# Mutations in a minibinder against steroid delta-isomerase

The target is steroid delta-isomerase from Serratia.

Target sequence: MNHRTLRPEELVQQQLEAHNARDIDAFLACWAEDAQYYQHPDKLLASGKAELREYHIARFREPSLFAERVKRIVVANKVVDQLRVTRNFPNGRGSMDVLVIYEITQGKIARAWITVGPCVVDEGAL

Starting binder sequence: SLWDKFSPSEKKVLRKLKAVSDELETNKNATQKESKKKVEEIIKKSKPTKNKYFQKIKKSLTKANPYDILEFLGYYFPVIQ

Here is the predicted structure of the unmutated complex.
Amino acid sequence: MNHRTLRPEELVQQQLEAHNARDIDAFLACWAEDAQYYQHPDKLLASGKAELREYHIARFREPSLFAERVKRIVVANKVVDQLRVTRNFPNGRGSMDVLVIYEITQGKIARAWITVGPCVVDEGAL
Amino acid sequence: SLWDKFSPSEKKVLRKLKAVSDELETNKNATQKESKKKVEEIIKKSKPTKNKYFQKIKKSLTKANPYDILEFLGYYFPVIQ
Repeated sequence: MNHRTLRPEELVQQQLEAHNARDIDAFLACWAEDAQYYQHPDKLLASGKAELREYHIARFREPSLFAERVKRIVVANKVVDQLRVTRNFPNGRGSMDVLVIYEITQGKIARAWITVGPCVVDEGAL
Repeated sequence: SLWDKFSPSEKKVLRKLKAVSDELETNKNATQKESKKKVEEIIKKSKPTKNKYFQKIKKSLTKANPYDILEFLGYYFPVIQ
């Protein structure tokens, strides 16, 4: 009886697809129950699935939400994604560059570190 | 630059908002919810203005989801610099 475990990049891809489908339950299923989500290097943004839900639920209601994967690097149990994320900001639709480092253990995302570049709002932002 | 379009009193408010952003970025114990409350207090105490750019900043920061406040503060300071 063998368990099939997704490779780290397959799990991160599944999580990205759930994010882009705005499916909060499928998104959270990819994370460990006690997962830790940081702004790099050490600022804790969310601890555990309940806080991860709070962090993401309003964002998942944005009709233009979409994270395009620009590049992916995989080394052992680490996956690094460079993303271009489209958002509906309060002052208009726009985008932001994102770098995320995912650490996978036991088939779940256990920790992640995010860096967000400047947000750019489409024409007429100010 | 857009910064030159703000009055001295408006610049003072923007500097207070920048300080909240800097504290949120550098203090690992600072939270986005607490920072959103500080932003709301700063905006509430600011004087009325006819400056449409300043009005837009205040309105957008008031609408911002607490969990996104760092991203929204980062947006305005690169743009107005």

All structures and mutation effects described here come from computational prediction, and none has been measured.

## Step 1: Y53D/Y76I

Applied to the starting binder, Y53D/Y76I is predicted to benefit binding. In helix 3, the binder's D53 stays against target L126, as the tyrosine did. In helix 4, Y76 hydrogen-bonds to target N91 and touches target L126, whereas I76 has no consistent partner. Elsewhere, binder K28 meets target K43, and binder Y75 gains a hydrogen bond to the backbone of target A125. These gains may outweigh the losses. The pair is carried forward as the running best.

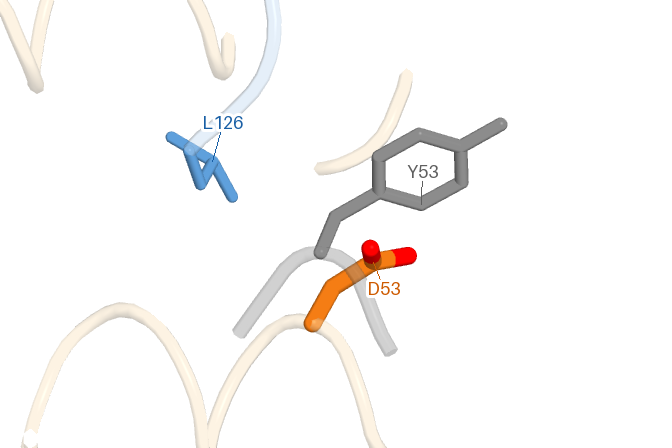
Y53D beside target L126, with the old side chain in gray, the new one in orange and the target in blue. These views use one predicted model apiece and draw its polar contacts as dashes; the text goes by what most predictions agree on, which may be fewer bonds.

## Step 2: D53R/F72Q

In a word, the prediction for D53R/F72Q is worse. R53 adds a hydrogen bond to the backbone of target L126. However, F72 in helix 4 covers target F89, P90 and N91, and glutamine reaches only F89. The contacts gained in step 1 disappear, and binder L2 leaves target L126. Trading a broad ring for a polar side chain plausibly costs more than the new bond returns. Neither mutation is kept.

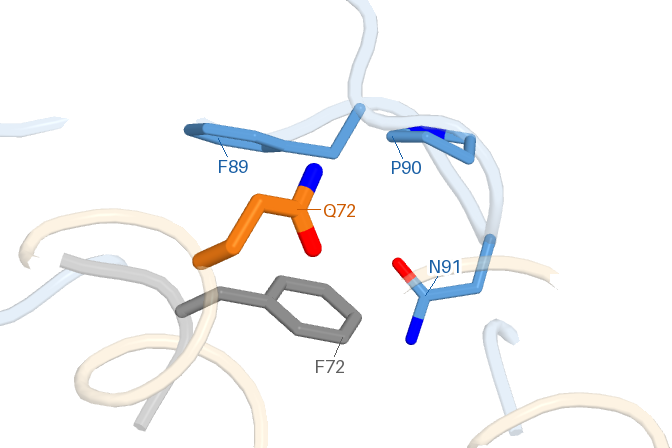
F72Q with target F89, P90 and N91.

## Step 3: N27D/F72Q/Y75W

With N27D/F72Q/Y75W, predicted target engagement falls relative to the running best. Loop position 27 keeps its backbone hydrogen bond to target K43. Q72 again gives up target P90 and N91. W75 holds target C119 and V121 and reaches N91, but lacks the tyrosine's bond to target A125. The recurrence of F72Q suggests that this site prefers a ring, although the mutation is not isolated. The set is dropped.

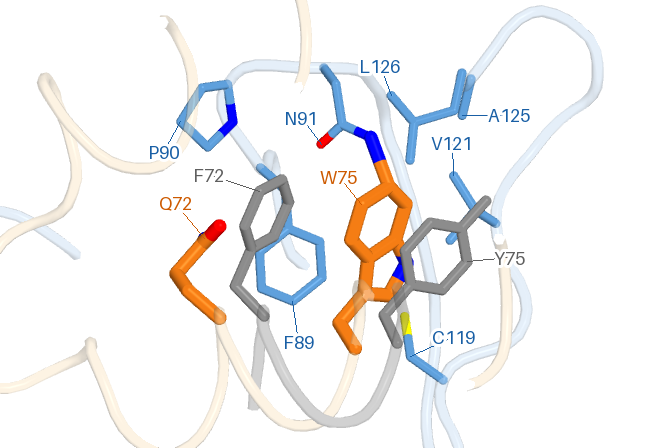
Y75W and F72Q among target F89, P90, N91, C119, V121, A125 and L126.

## Step 4: K28L/D68Q/I80M

K28L/D68Q/I80M is predicted to be highly detrimental to binding. In the running best, loop residue K28 lies against target D42 and K43, and I80 touches target L126. D68 in helix 4 forms salt bridges with target R59 and R87, despite the nearby target E62. The variant cannot be placed reliably, so its contacts are unknown, and it is discarded. Removing the charge that pairs with the arginines is a plausible cause, though the other mutations may contribute.

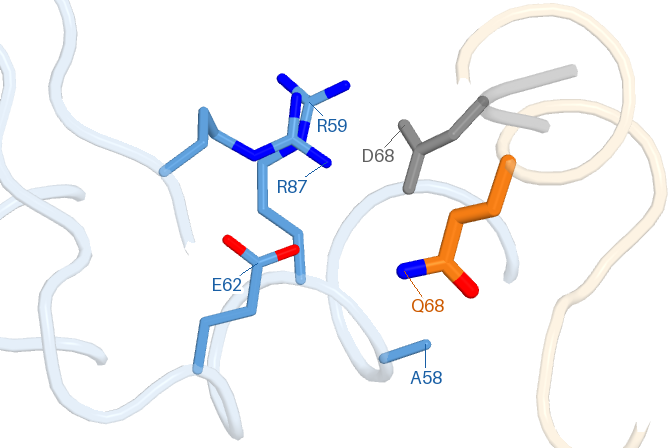
D68Q with target A58, R59, E62 and R87.

## Step 5: Y67F/F72Y

The computed verdict on Y67F/F72Y is simply worse. In helix 4, F67 still rests on target E54 and Y55 but has no hydroxyl to bond with E54. Y72 retains target F89 and P90 and loses N91. Binder Y75 switches its hydrogen bond from target A125 to N91, while binder K28 parts from target K43. These small shifts do not single out a cause, and the running best stands.

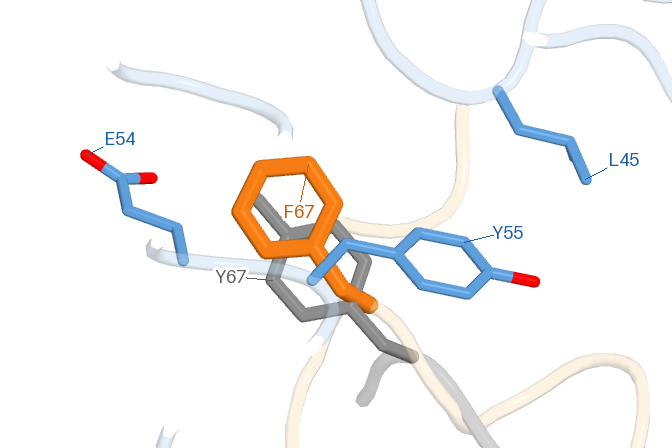
Y67F next to target L45, E54 and Y55.

## Step 6: L24Y/S60M/V79M

The modelled effect of L24Y/S60M/V79M is reduced engagement relative to the running best. Y24 in helix 1 keeps the backbone bond to target K43 and now leans on that residue too. M60 in helix 3 sits against target P90 and N91, which serine only grazes, and M79 retains target L126. Binder F72, however, loses target N91, perhaps because M60 competes for that loop, and the gains of step 1 vanish. The bulkier residues are not adopted.

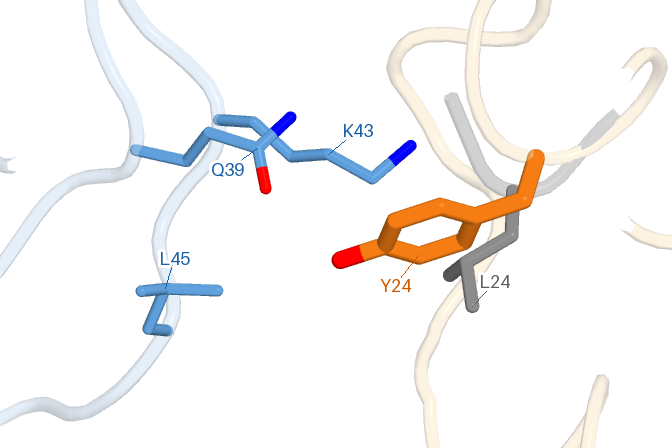
L24Y near target Q39, K43 and L45.

## Step 7: P78K/V79I

In this binder, P78K/V79I is predicted to be roughly neutral for binding. Near the end of helix 4, P78 has no stable partner, and lysine merely brushes target C119 and V121. I79 keeps target L126 and adds V121. Binder E71 and Y75 reach target F89, but binder F72 loses target N91 and Y75 loses its bond to target A125. Gains and losses appear to cancel, and the running best is unchanged.

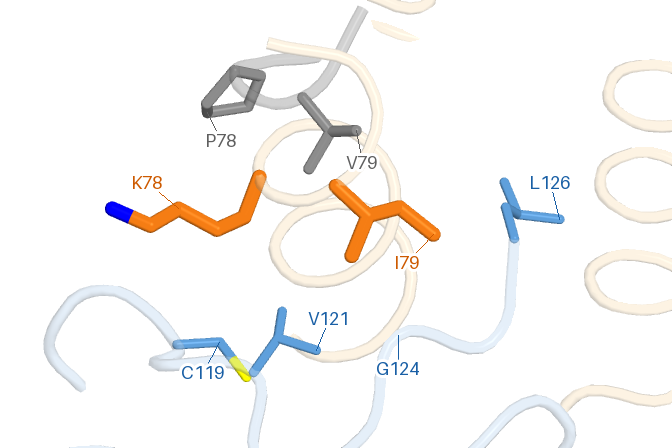
V79I and P78K with target C119, V121, G124 and L126.

## Step 8: L24Y/K28M/E71D

Put briefly, the prediction for L24Y/K28M/E71D is much worse. Beforehand, L24 makes a backbone bond to target K43, K28 touches target D42 and K43, and E71 in helix 4 lies on target V116. The variant yields no dependable arrangement with the target and is rejected. Aspartate may be too short at position 71, or the lysine's charge may matter beside D42, but there are no new contacts to check either idea against.

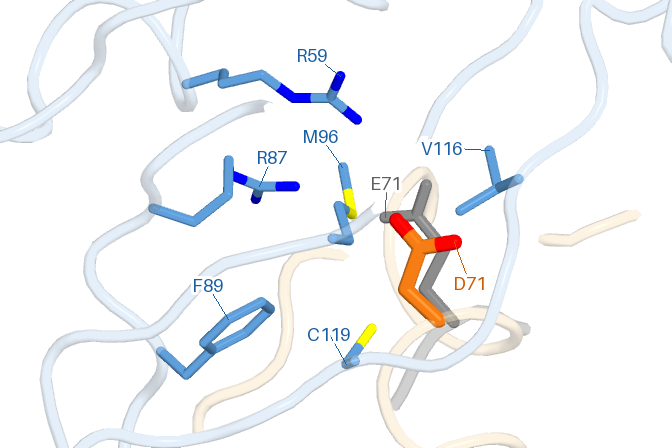
E71D with target R59, R87, F89, M96, V116 and C119.

## Step 9: F72Y/Y75F/P78A

With F72Y/Y75F/P78A, predicted engagement improves greatly over the running best. F75 gives up the hydrogen bond to target A125, keeps target C119 and V121, and adds target F89, G92 and G94. Without its hydroxyl, the ring probably settles further into this largely nonpolar patch, where glycines allow a close approach. Y72 holds target F89 and P90, and A78 skims target C119 and V121.

Binder E25 and K56 also gain hydrogen bonds, to target Q39 and L126 respectively. Removing the proline may relax helix 4, so Y75F cannot take sole credit. All three mutations are carried forward.

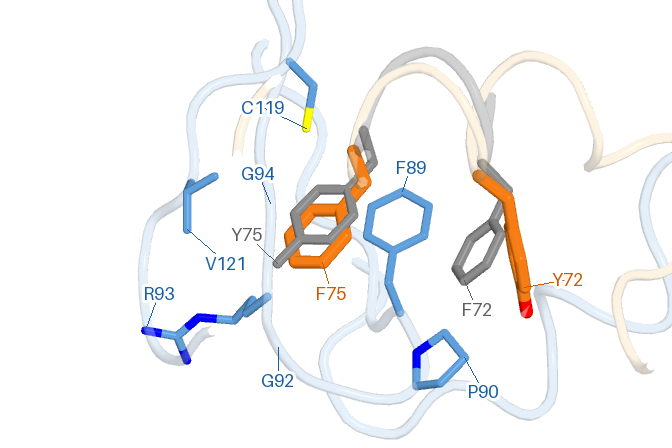
Y75F and F72Y with target F89, P90, G92, R93, G94, C119 and V121, the old binder superimposed on the new pose.

## Step 10: E71R/F75V

Applied to the new running best, E71R/F75V is predicted to harm binding severely. By now E71 forms a salt bridge with target R87, and arginine removes it while bringing a like charge to that region. V75 still touches target F89 and C119 but no longer reaches target G92, G94 or V121. The charge reversal and the smaller side chain could each contribute, and neither is retained.

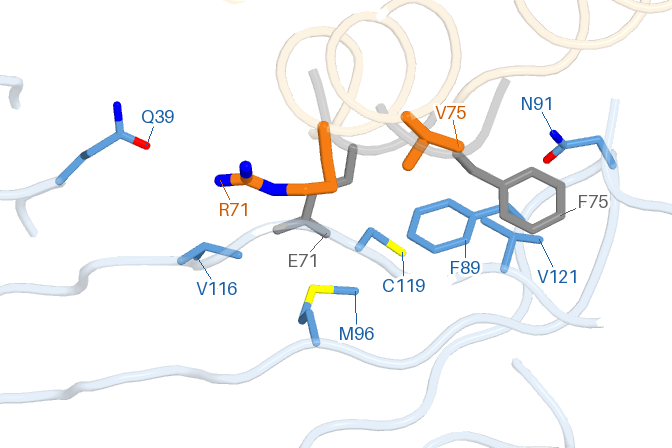
F75V and E71R with target Q39, F89, N91, M96, V116, C119 and V121.

## Step 11: K28D/K56W/F75H

In short, K28D/K56W/F75H is computed to be far worse. D28 turns a salt bridge with target D42 into a likely repulsion between acids. W56 in helix 3 touches target N91 and L126 but loses the lysine's bond to the L126 backbone. H75 keeps only target F89 and C119, suggesting that a smaller, more polar ring fills the patch poorly. The variant is set aside.

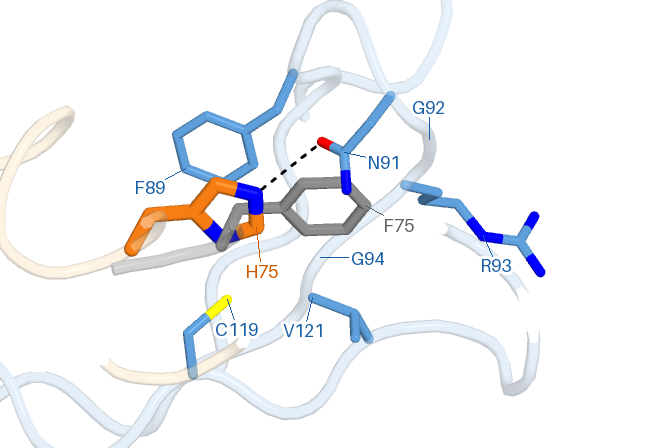
F75H with target F89, N91, G92, R93, G94, C119 and V121.

## Step 12: E25K/K56M/F75D

The expected effect of E25K/K56M/F75D is a sharp reduction in engagement. In the running best, E25 in helix 1 makes a backbone bond to target Q39, K56 bonds to target L126, and F75 fills the patch around target F89 and V121. No trustworthy placement emerges for the variant, which is dropped. Burying an aspartate in that patch would be costly, and methionine cannot donate the lysine's hydrogen bond, but both explanations remain inferences.

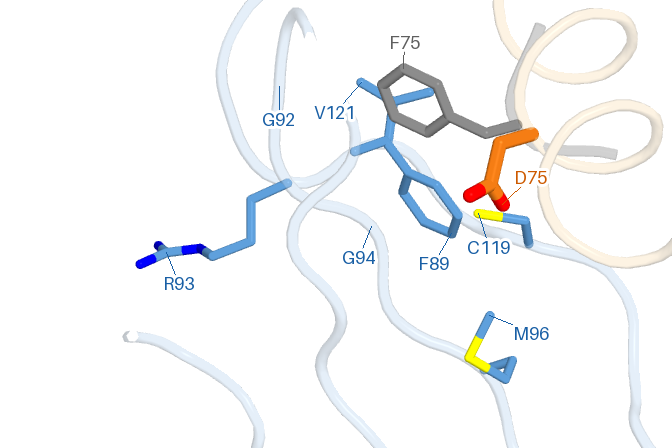
F75D with target F89, G92, R93, G94, M96, C119 and V121, the variant superimposed on the earlier design's pose.

## Step 13: E23D/E71N/F75Q

E23D/E71N/F75Q is predicted to be strongly unfavorable for binding. Position 23 in helix 1 has no lasting target contact in either form. N71 loses target F89 and the salt bridge to target R87, and only grazes target V116. Q75 retains just target C119, and binder K56 detaches from target L126. The losses along helix 4 are the likelier explanation, and the running best stays.

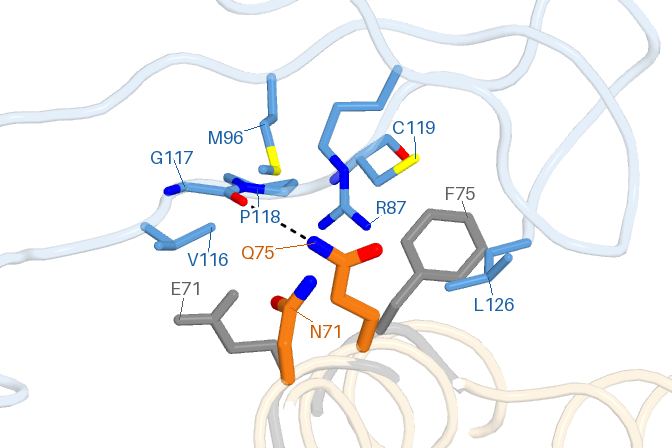
F75Q and E71N with target R87, M96, V116, C119 and neighbors, the old binder superimposed on the new pose.

## Step 14: L24M/Y67F/V79S

One word sums up the prediction for L24M/Y67F/V79S: better. M24 keeps the backbone bond to target K43 and adds one to target Q39. F67 stays on target E54 and Y55 without the tyrosine's hydrogen bond. V79 lies against target V121, A125 and L126, whereas serine only brushes V121 and L126. Binder K28 regains target K43, while binder E25, N27 and K56 lose hydrogen bonds.

The contacts do not clearly explain the gain. Y67F also appears in the poorer variant of step 5, so its own effect is unresolved. This design becomes the running best.

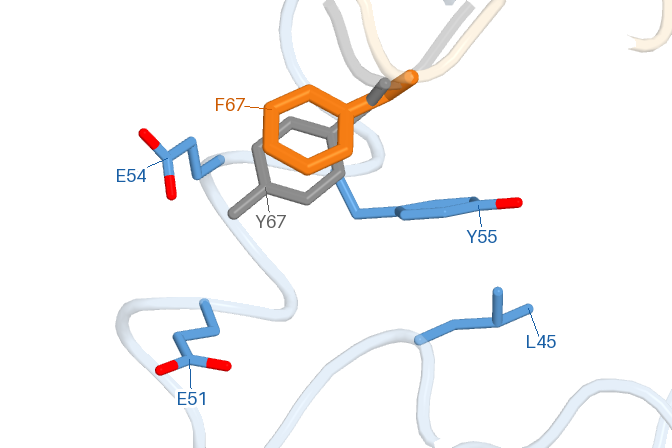
Y67F beside target L45, E51, E54 and Y55.

## Step 15: K28E/Q32F/F67V

With K28E/Q32F/F67V, modelled engagement drops below that of the running best. E28 makes a backbone bond to target K43 but forfeits the salt bridge to target D42. In helix 2, F32 turns a marginal contact into a fuller one with target Q39, K43 and L45. V67 keeps target Y55 and trades E54 for L45, while binder M24 loses its backbone bonds. The added nonpolar contact apparently cannot offset these losses, and the set is not kept.

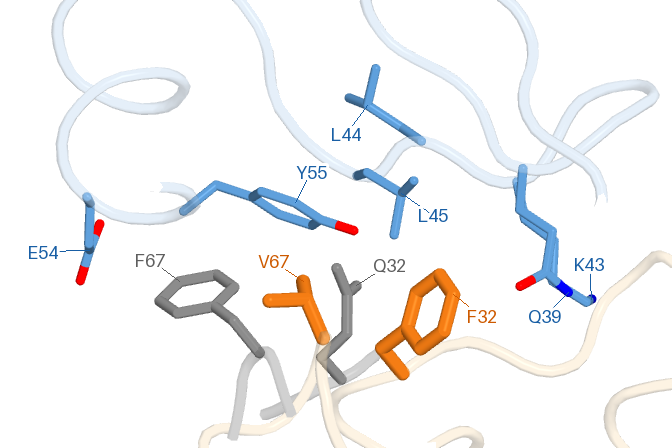
Q32F and F67V with target Q39, K43, L44, L45, E54 and Y55.

## Step 16: M24F/E71Q/F75Q

Applied to this binder, M24F/E71Q/F75Q is predicted to weaken binding greatly. F24 rests on target K43 but loses the bond to target Q39. Q71, similar in size to glutamate but uncharged, keeps target F89 and loses target V116 and the R87 salt bridge. Q75 shrinks the ring's broad footprint to target C119 alone. As in step 13, losing the acid and the ring together probably explains much of the decline. The variant is rejected.

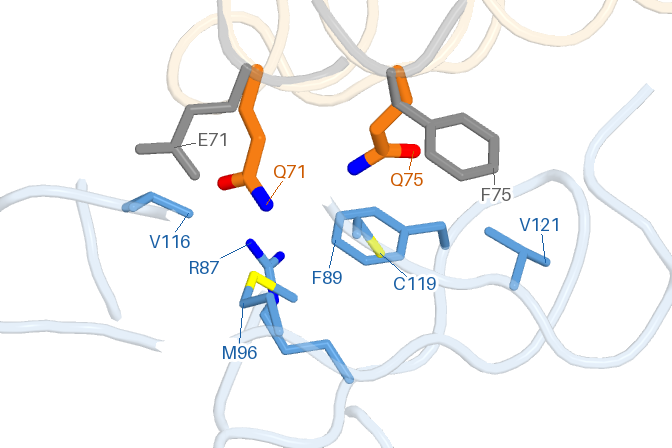
F75Q and E71Q with target R87, F89, M96, V116, C119 and V121, the old binder superimposed on the new pose.

## Step 17: M24F/F67T/F75Q

The computed verdict on M24F/F67T/F75Q is much worse. F24 touches target K43 without the earlier backbone bonds, and T67 keeps target Y55 but not E54. Q75 reaches target F89, C119 and V121 and hydrogen-bonds to target N91, yet misses target G92, R93 and G94. Binder E71 is unchanged here, which strengthens the case against glutamine at position 75 without isolating it. None of the mutations is carried forward.

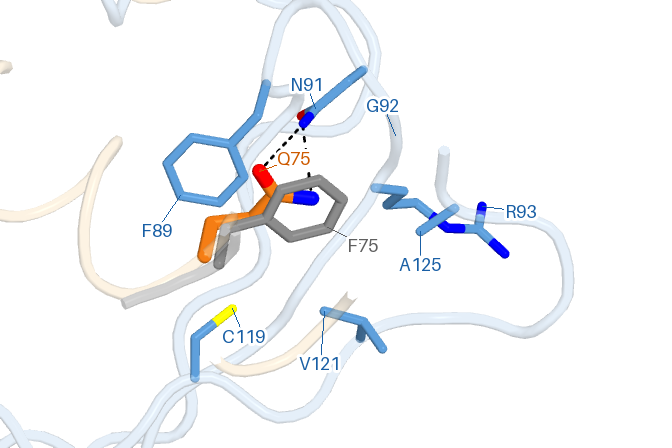
F75Q with target F89, N91, G92, R93, C119, V121 and A125.

## Step 18: L2H/F67E

The predicted effect of L2H/F67E is weaker engagement than the running best. In the binder's opening loop, H2 touches target L126 just as leucine does. E67 remains against target E54 and Y55 but places a negative charge beside E54. That repulsion is the most evident candidate for the decline, and the pair is dropped.

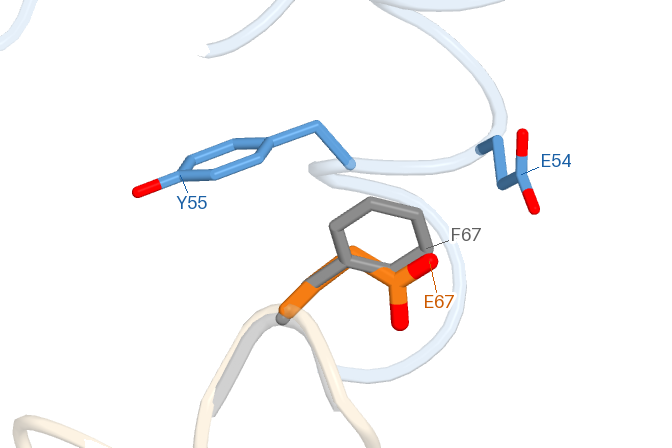
F67E against target E54 and Y55.

## The final design and what the target favors

The best design overall is that of step 14, carrying L24M/Y53D/Y67F/F72Y/Y75F/Y76I/P78A/V79S. Its interface is modelled with confidence, and it is predicted to bind far better than the starting binder.

Final binder sequence: SLWDKFSPSEKKVLRKLKAVSDEMETNKNATQKESKKKVEEIIKKSKPTKNKDFQKIKKSLTKANPFDILEYLGFIFASIQ

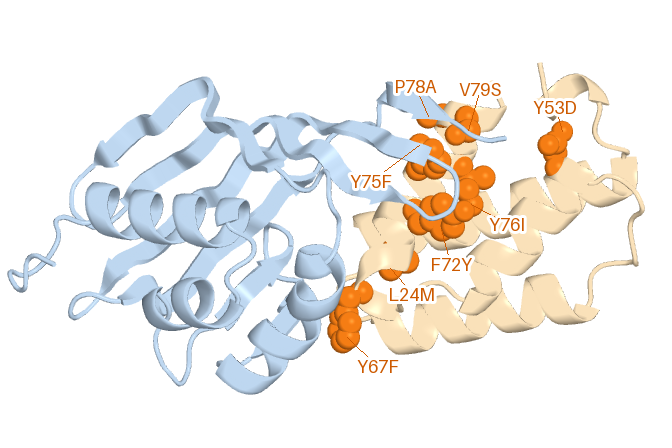
The final complex, with the target in pale blue, the binder in pale orange and side chains that differ from the start as orange spheres.

The predictions favor an interface carried by binder helix 4, although every step combines mutations and individual preferences are therefore inferred. The clearest is for phenylalanine at position 75, between target F89, the N91 to G94 segment, C119 and V121. They also favor an aromatic residue at 72 over target F89 and P90, and another at 67 against target E54 and Y55. Acids complement these rings, with binder D68 pairing with target R59 and R87, and binder E71 with R87.

Outside that helix, the favored design has a lysine at 28 for target D42 and another at 33 for target E54. Binder M24 and A30 make backbone bonds to target K43, a small polar S60 sits by target P90 and N91, and binder L2, K56 and I57 gather around target L126.

The predictions disfavor variants with valine, histidine, glutamine or aspartate at 75, glutamine at 72, or no ring at 67. They likewise argue against replacing D68, E71 or K28, and against placing acids beside target D42 or E54. Extra bulk at binder positions 32 and 60 adds contact without yielding a better predicted design, so preserving the aromatic fit and the charge pairs appears to matter more than enlarging the interface.